# Editing a helical minibinder against CheD

The starting design is a 72-residue minibinder with three helices, set against a surface made mostly of loops on the probable chemoreceptor glutamine deamidase CheD.

Target sequence: MMERQNIGIADMKLARGQGTLVTYALGSCIGICLWDPLLKIGALVHIMLPINMETNRTSPFKYADTGIRLTISKMEFMGAKRTRIIAKIAGGAKMFNVPANSNLGNIGQRNIESVHQVLRQEGIRLLKEDVGGSAARTLFFDVATGEGTVKIYGNVERKL

Starting design: SKEEKERKQREKDKKLRARVRKLLKRVIKKLDIEAFQLAEKAYGLKSEEDAHKFRPEVESYLKEIREKLRAQ

Modelled complex:
């Protein structure tokens, strides 16, 4: 029986050796898998917004910049090496038509761009991605193998 | 009967989906990005293979969205 850990919105979980990390129904949010393939230390973070502009920064996993950086730090505390860590991401969809001048319409794309920038700044290789479009995605990440799976409605699956 | 139980479950899911869609319209009018993303999540969970098992989670998100809208 496969053990699964669910990562909710603006949250992060780690696993070592084995297990499946899952985050359901990514719309404009991004699910970010980070993985040390040697030590089999994996993380999945579900970010909502591109940059942390909060004055007190109390919700680090809500944002791409603080969420990715804190996750890397926690993996390093477990013994992961930044030079070995790879990333796979999914999400950033535009699921609904919204007023053209609203901040709602481009939040998915802004999240994609921010995640790309933060991973680049942190020196993390982005190996695979499944982003944009209009469909909600569920992202599964197998910590033992490093394999990602994206499911969309209608039983469509894509590997990462 | 099993058939009647399944029909009632489908009716409950249809009503929940409609509630999510209705709340989404209010969220869009208010331009609340975080409430919008919660609504996206709730809507997506109702599209999952096992939609009925996510009903408590969807209800929790709807409650949170309503609280956000009320605080404005």
């Amino acid at each position: 029986m496969m053990e699964r850990q669910n990562i909710g919105i603006a949250d992060m979980k780690l696993a070592r050796g084995q297990g499946t990390l899952v985050t359901y129904a990514l719309g404009s949010c991004i699910g970010i898998c980070l993985w040390d393939p040697l030590l089999k230390i994996g993380a999945l973070v579900h970010i909502m917004l591109p940059i942390n502009m909060e004055t007190n920064r109390t919700s680090p996993f809500k944002y791409a910049d603080t969420g990715i950086r804190l996750t890397i730090s926690k993996m390093e505390f477990m013994g992961a090496k930044r030079t070995r860590i790879i990333a796979k991401i999914a999400g950033g969809a535009k699921m609904f038509n919204v007023p053209a001048n609203s901040n709602l319409g481009n939040i998915g794309q802004r999240n994609i761009e921010s995640v790309h920038q933060v991973l680049r700044q942190e020196g993390i290789r982005l190996l695979k991605e499944d982003v944009g479009g209009s469909a909600a995605r569920t992202l599964f990440f197998d910590v033992a193998t490093g394999e990602g799976t994206v499911k969309i409605y209608g039983n469509v699956e894509r590997k990462l | 009967s099993k058939e009647e139980k399944e029909r009632k479950q489908r009716e409950k899911d249809k009503k929940l989906r409609a509630r999510v869609r209705k709340l989404l319209k209010r969220v869009i009018k208010k331009l609340d990005i975080e409430a919008f993303q919660l609504a996206e999540k709730a809507y997506g969970l109702k599209s999952e293979e096992d939609a009925h098992k996510f009903r408590p989670e969807v209800e929790s998100y709807l409650k949170e969205i309503r609280e956000k809208l009320r605080a404005q």

All structures and outcomes here are predictions from a structural model, plausible but untested by experiment. Target residues are introduced with "CheD"; all others belong to the binder.

Helix 2 supplies most of the interface. Gln37 and Glu40 hydrogen-bond to CheD Ser28, Glu34 forms a salt bridge with CheD Lys62, and Phe36 and Tyr43 rest against CheD Phe96. Helix 1 leans on the loop carrying that phenylalanine, while helix 3 reaches CheD Ile9 and Tyr24. Each candidate is compared with the reference, the best design so far.

## Glu40Asn, Gly44Ala, Arg66Ala

The calculation strongly disfavors this candidate. It yields no reliable placement, so its contacts are unknown. Shortening Glu40 may disturb the bonds to CheD Ser28, but the three edits cannot be separated.

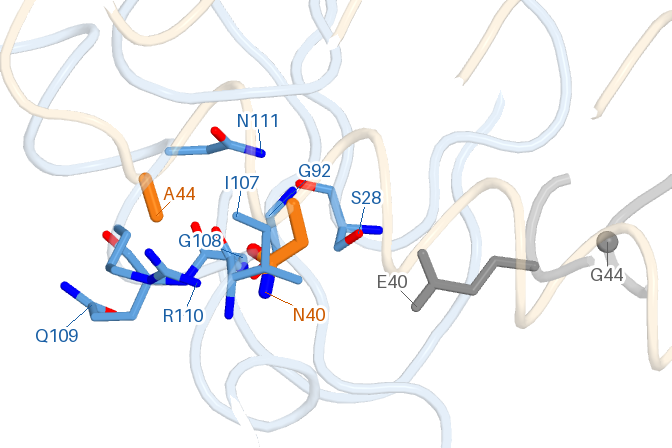
Glu40Asn and Gly44Ala overlaid on the reference pose near CheD Ser28 and Ile107, with old side chains gray, new ones orange and target residues blue. The close-ups each come from a single predicted structure, whose polar contacts are dashed; the text goes by what most predictions agree on, which may be fewer bonds.

## Asp32Asn, Lys41Arg, Glu48Met, Glu57Phe

This set is also strongly disfavored, and its position on CheD is uncertain. Lys41 and Glu48 hydrogen-bond to the target in the reference, whereas Asp32 and Glu57 only graze it. No single cause stands out.

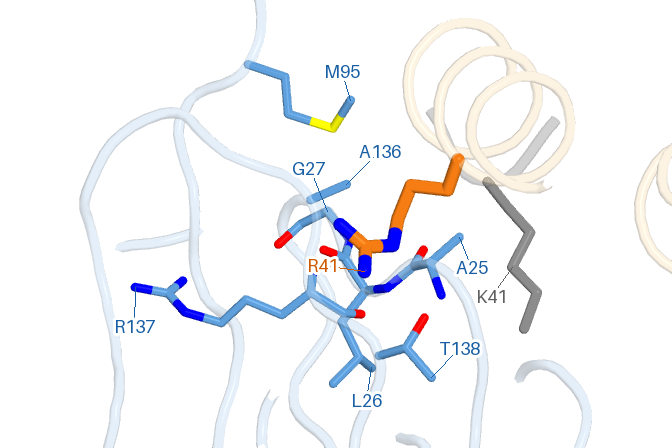
Lys41Arg overlaid on the reference pose near CheD Ala25 and Met95.

## Ile28Leu, Gln37Tyr, Gly44Val

The calculation disfavors these edits. Tyr37 keeps the bond to the CheD Met48 backbone but trades the one to CheD Ser28 for CheD Asn111. Leu28 gives up most of the isoleucine's packing against CheD Val98, Pro99 and Leu104. These losses may outweigh the closer contact made by Val44.

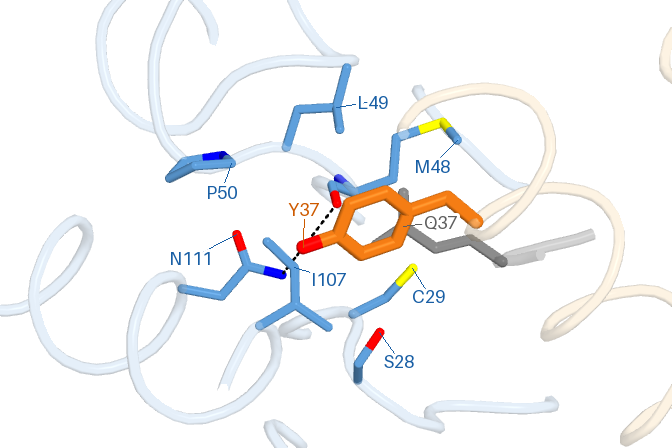
Gln37Tyr among CheD Ser28, Met48 and Asn111.

## Lys41His, Gly44Ala

This pair is favored and becomes the reference. On helix 2, His41 bonds to the backbone of CheD Ala25, replacing the lysine's bond to CheD Tyr24, and meets CheD Ile9. Ala44 sets a methyl group against CheD Ala25, which glycine hardly reaches. Alanine also suits a helix better, though either edit could supply the gain.

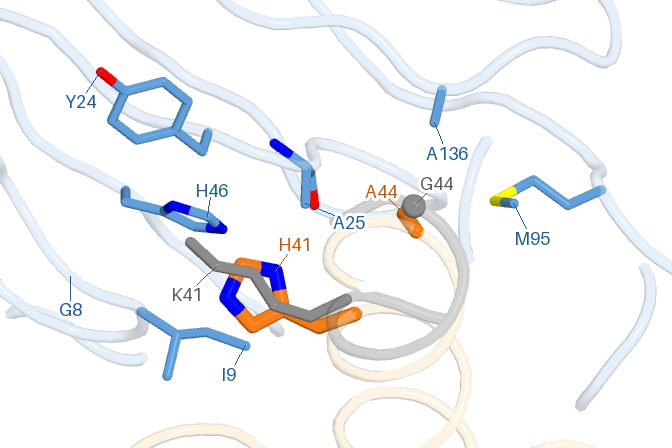
Lys41His and Gly44Ala beside CheD Ile9, Tyr24 and Ala25.

## Ile28Leu, Ile33Val, Glu40Asn

The candidate is strongly disfavored. Asn40 still touches CheD Phe96 but loses the glutamate's bonds to CheD Ser28. Leu28 retains only CheD Val98, and Val33 shifts from CheD Asn103 to Leu49. Both polar and nonpolar losses may contribute.

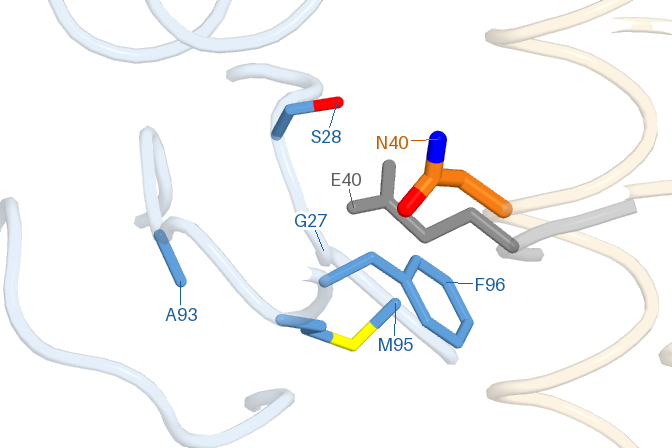
Glu40Asn near CheD Ser28 and Phe96.

## Glu34Ala, Gln37Met, His41Arg, Tyr61Leu

The calculation strongly disfavors this combination and finds no dependable binding mode. Alanine cannot keep the salt bridge to CheD Lys62, and methionine lacks the amide that bonds to CheD Ser28 and Met48, so lost polar anchoring is a plausible cause.

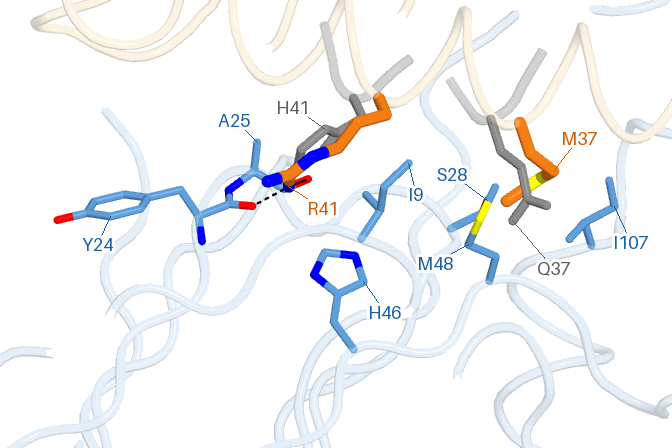
Gln37Met and His41Arg with CheD Ala25, Ser28 and Met48.

## Ile33Val, Glu40Asn

These two edits are disfavored. Val33 again reaches CheD Leu49, and Asn40 again lacks the bonds to CheD Ser28. The setback is smaller than with Ile28Leu included, suggesting that isoleucine fits the target loop better at position 28.

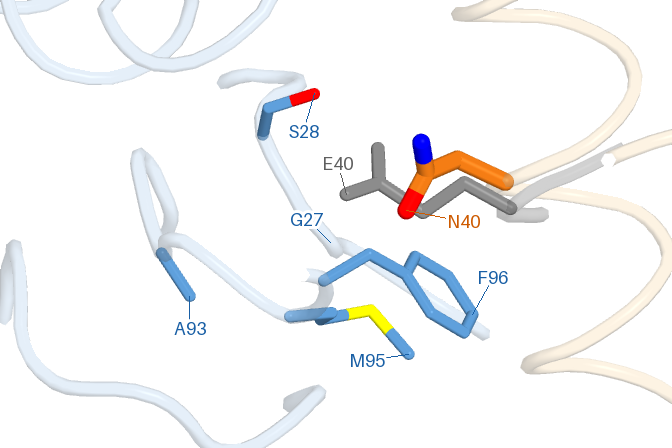
Glu40Asn beside CheD Gly27, Ser28 and Met95.

## Glu48Tyr, Phe54Thr

The calculation disfavors this helix 3 pair. Position 48 moves from CheD Tyr153 to Thr138, and the small Thr54 loses the phenylalanine's contact with CheD Tyr24. Either change could be responsible.

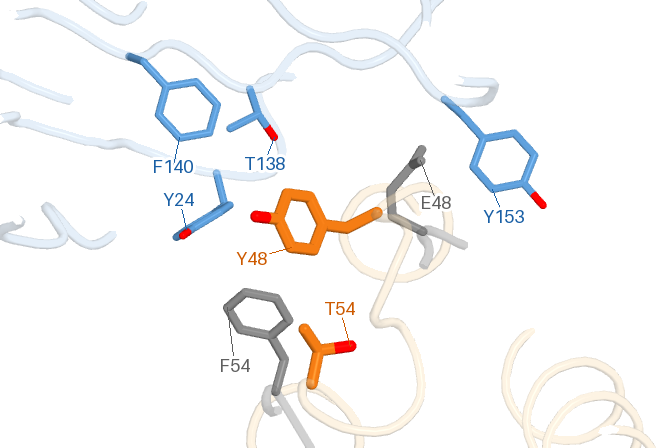
Glu48Tyr and Phe54Thr with CheD Tyr24, Thr138 and Tyr153.

## Gln37His, Glu40Lys, Tyr61Phe

Strongly disfavored, this candidate cannot be placed with confidence. It replaces both hydrogen-bond partners of CheD Ser28 and reverses the charge of one. That may matter more than removing the Tyr61 hydroxyl near CheD Ile9.

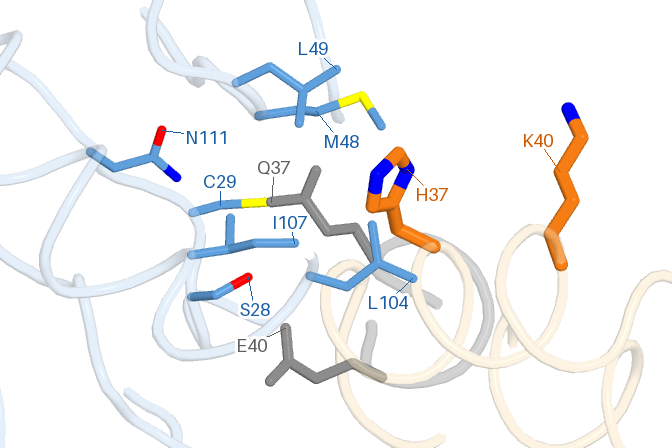
Gln37His and Glu40Lys near CheD Ser28 and Met48.

## Glu40Phe, Glu49Asp, Phe54Met

These edits are strongly disfavored too, leaving no trustworthy pose. A rigid phenyl ring at position 40 cannot keep the bonds to CheD Ser28 and may crowd that site, although the helix 3 edits could share the blame.

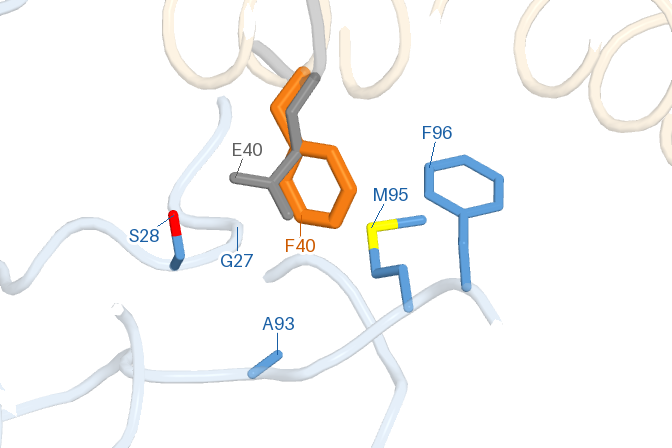
Glu40Phe near CheD Ser28, Met95 and Phe96.

## Glu40Leu, Tyr43Leu, Phe54Leu

The calculation favors the three leucines, and all carry forward. Leu40 and Leu43 lie against CheD Phe96, while the bonds from position 40 to CheD Ser28 and the contact from position 54 to CheD Tyr24 disappear. Helix 1 loses packing, but Ile33 gains CheD Leu49 and Phe36 gains CheD Ile107. Removing a charge from beside the hydrophobic CheD Met95 and Phe96 may offset the lost bonds, though no edit is tested alone.

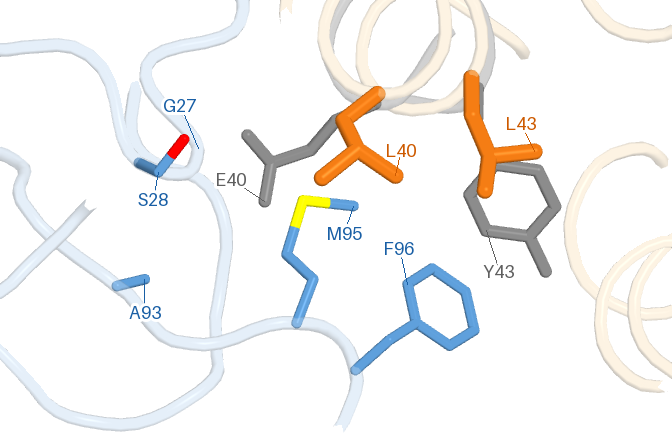
Glu40Leu and Tyr43Leu around CheD Met95 and Phe96.

## Leu31Met, Asp32Phe, Glu48Asn, Leu62Ile

This candidate is strongly disfavored, with no reliable arrangement on the target. It alters the loop before helix 2, along with Glu48 and Leu62, which contact CheD Tyr153 and Phe96 respectively. The cause remains unresolved.

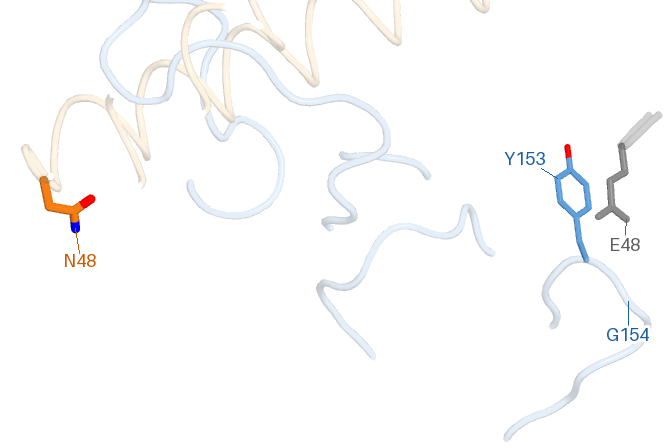
Glu48Asn overlaid on the reference pose beside CheD Tyr153 and Gly154.

## Leu31Phe, Leu62Arg

The calculation strongly disfavors this pair. Phe31 keeps the backbone bond to CheD Asn103, and Arg62 still meets CheD Phe96. However, Leu43 and Arg55 leave that ring, and Arg66 loses its bond to CheD Asn97. A charge at position 62 may unsettle the hydrophobic cluster.

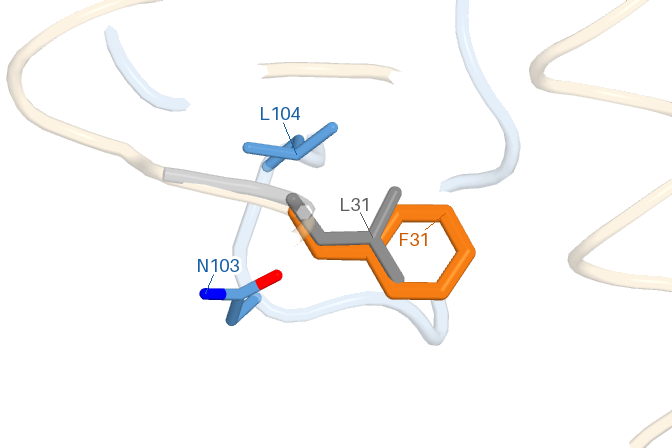
Leu31Phe beside CheD Asn103 and Leu104.

## Lys5Glu, Leu40Asn, Leu43Tyr

Together these are strongly disfavored. Position 5 stays off the interface, Asn40 touches CheD Phe96 without hydrogen-bonding to the target, and Tyr43 adds CheD Met95. Helix 1 regains packing while helix 3 loses contacts with CheD Phe96 and Tyr153. An unsatisfied amide at position 40 could be part of the cost.

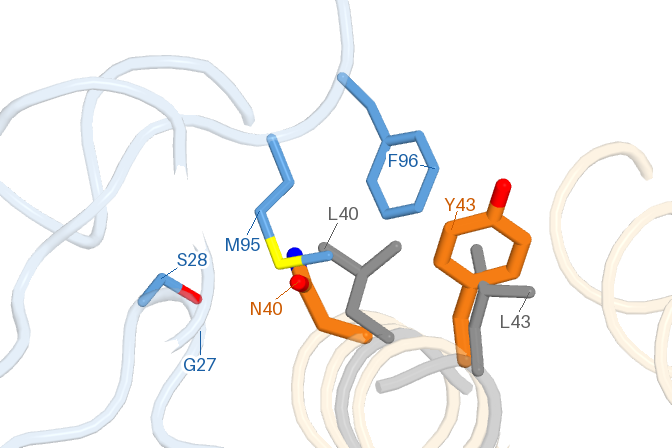
Leu40Asn and Leu43Tyr near CheD Ser28, Met95 and Phe96.

## Glu48Leu, Arg66Gln

The calculation disfavors this candidate by a wide margin. Leu48 extends its contacts beyond CheD Tyr153 to Ala136, Arg137, Lys151 and Ile152. Gln66 touches CheD Pro99 but loses the arginine's bond to the CheD Asn97 backbone. The extra packing may not repay losing that bond, or losing an acidic group near basic target residues.

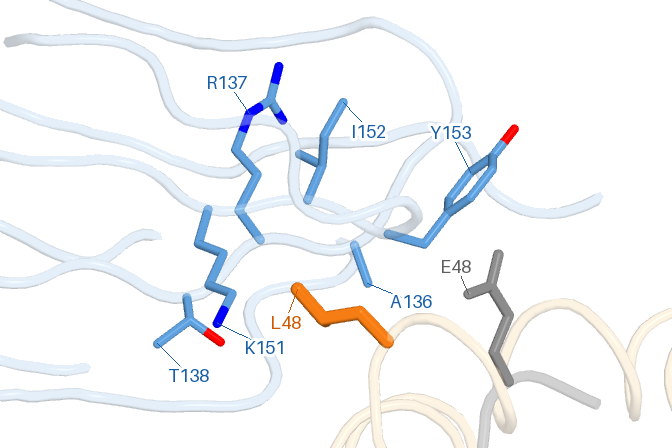
Glu48Leu near CheD Arg137, Lys151 and Tyr153, with the old binder overlaid on the new pose.

## Ala18Pro, Glu59Asp, Arg66Ala

This set is strongly disfavored as well. Ala66 loses the bond to CheD Asn97, and the shorter Asp59 no longer reaches CheD Phe96. Pro18 has no lasting target contact but may distort helix 1.

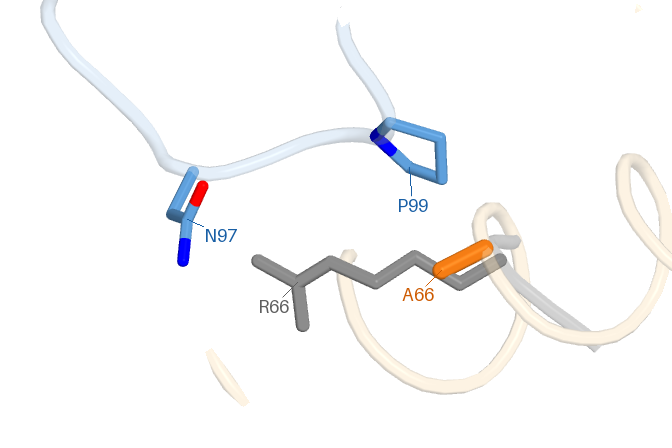
Arg66Ala beside CheD Asn97 and Pro99.

## Leu40Asn, Leu43Tyr, Lys46Leu, Ala51Gln

The calculation favors this candidate, making it the reference. Asn40 now bonds to both the side chain and backbone of CheD Ser28, as the original glutamate does, but without a charge. Tyr43 covers CheD Met95 and Phe96. Leu46 gives up a backbone bond to CheD Tyr153, and Gln51 only brushes CheD Met95.

The same edits at positions 40 and 43 are strongly disfavored alongside Lys5Glu, so the accompanying changes matter. Leu46 or Gln51 may help seat helix 2, or Glu5 may be harmful; their direct contacts do not explain the difference.

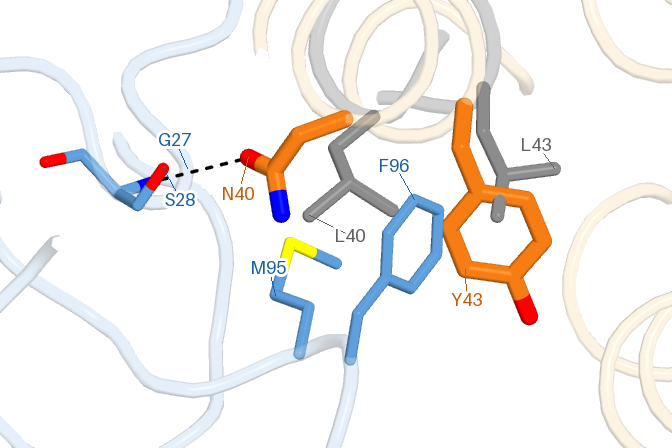
Leu40Asn and Leu43Tyr with CheD Gly27, Ser28, Met95 and Phe96.

## The resulting design

This last reference is the best overall, strongly favored over the start and with a confidently predicted interface. It carries Glu40Asn, Lys41His, Gly44Ala, Lys46Leu, Ala51Gln and Phe54Leu.

Final sequence: SKEEKERKQREKDKKLRARVRKLLKRVIKKLDIEAFQLANHAYALLSEEDQHKLRPEVESYLKEIREKLRAQ

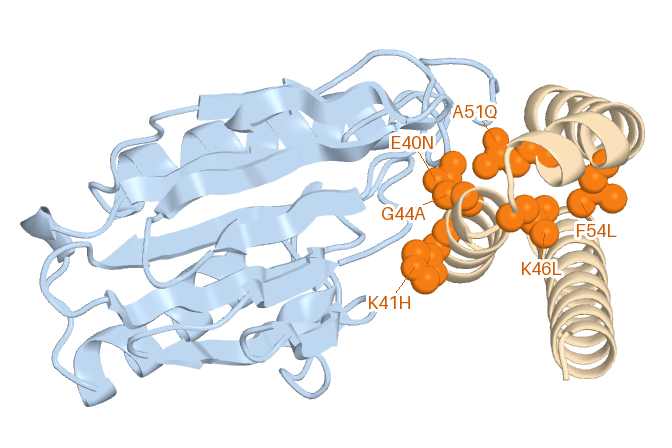
The final complex, with CheD pale blue, the binder pale orange and side chains that differ from the start as orange spheres.

## What CheD wants from a binder

The predictions favor a hydrophobic enclosure for CheD Phe96, built from Leu24, Phe36, Tyr43, Val58 and Leu62, with Ile33 and Leu69 covering CheD Leu104. Around it sit polar anchors: Gln37 and Asn40 at CheD Ser28, Glu34 at CheD Lys62, and Arg66 at the CheD Asn97 backbone. His41 and a small Ala44 are favored together beside CheD Ala25.

Position 40 depends on context: glutamate, leucine and asparagine all occur in favored designs, asparagine only where it bonds to CheD Ser28. The predictions disfavor candidates with lysine or phenylalanine at 40, arginine at 41 or 62, leucine at 28, or replacements of Gln37, Glu48 or Arg66. Each of those edits comes with others, so the cautions apply most firmly to the combinations tried.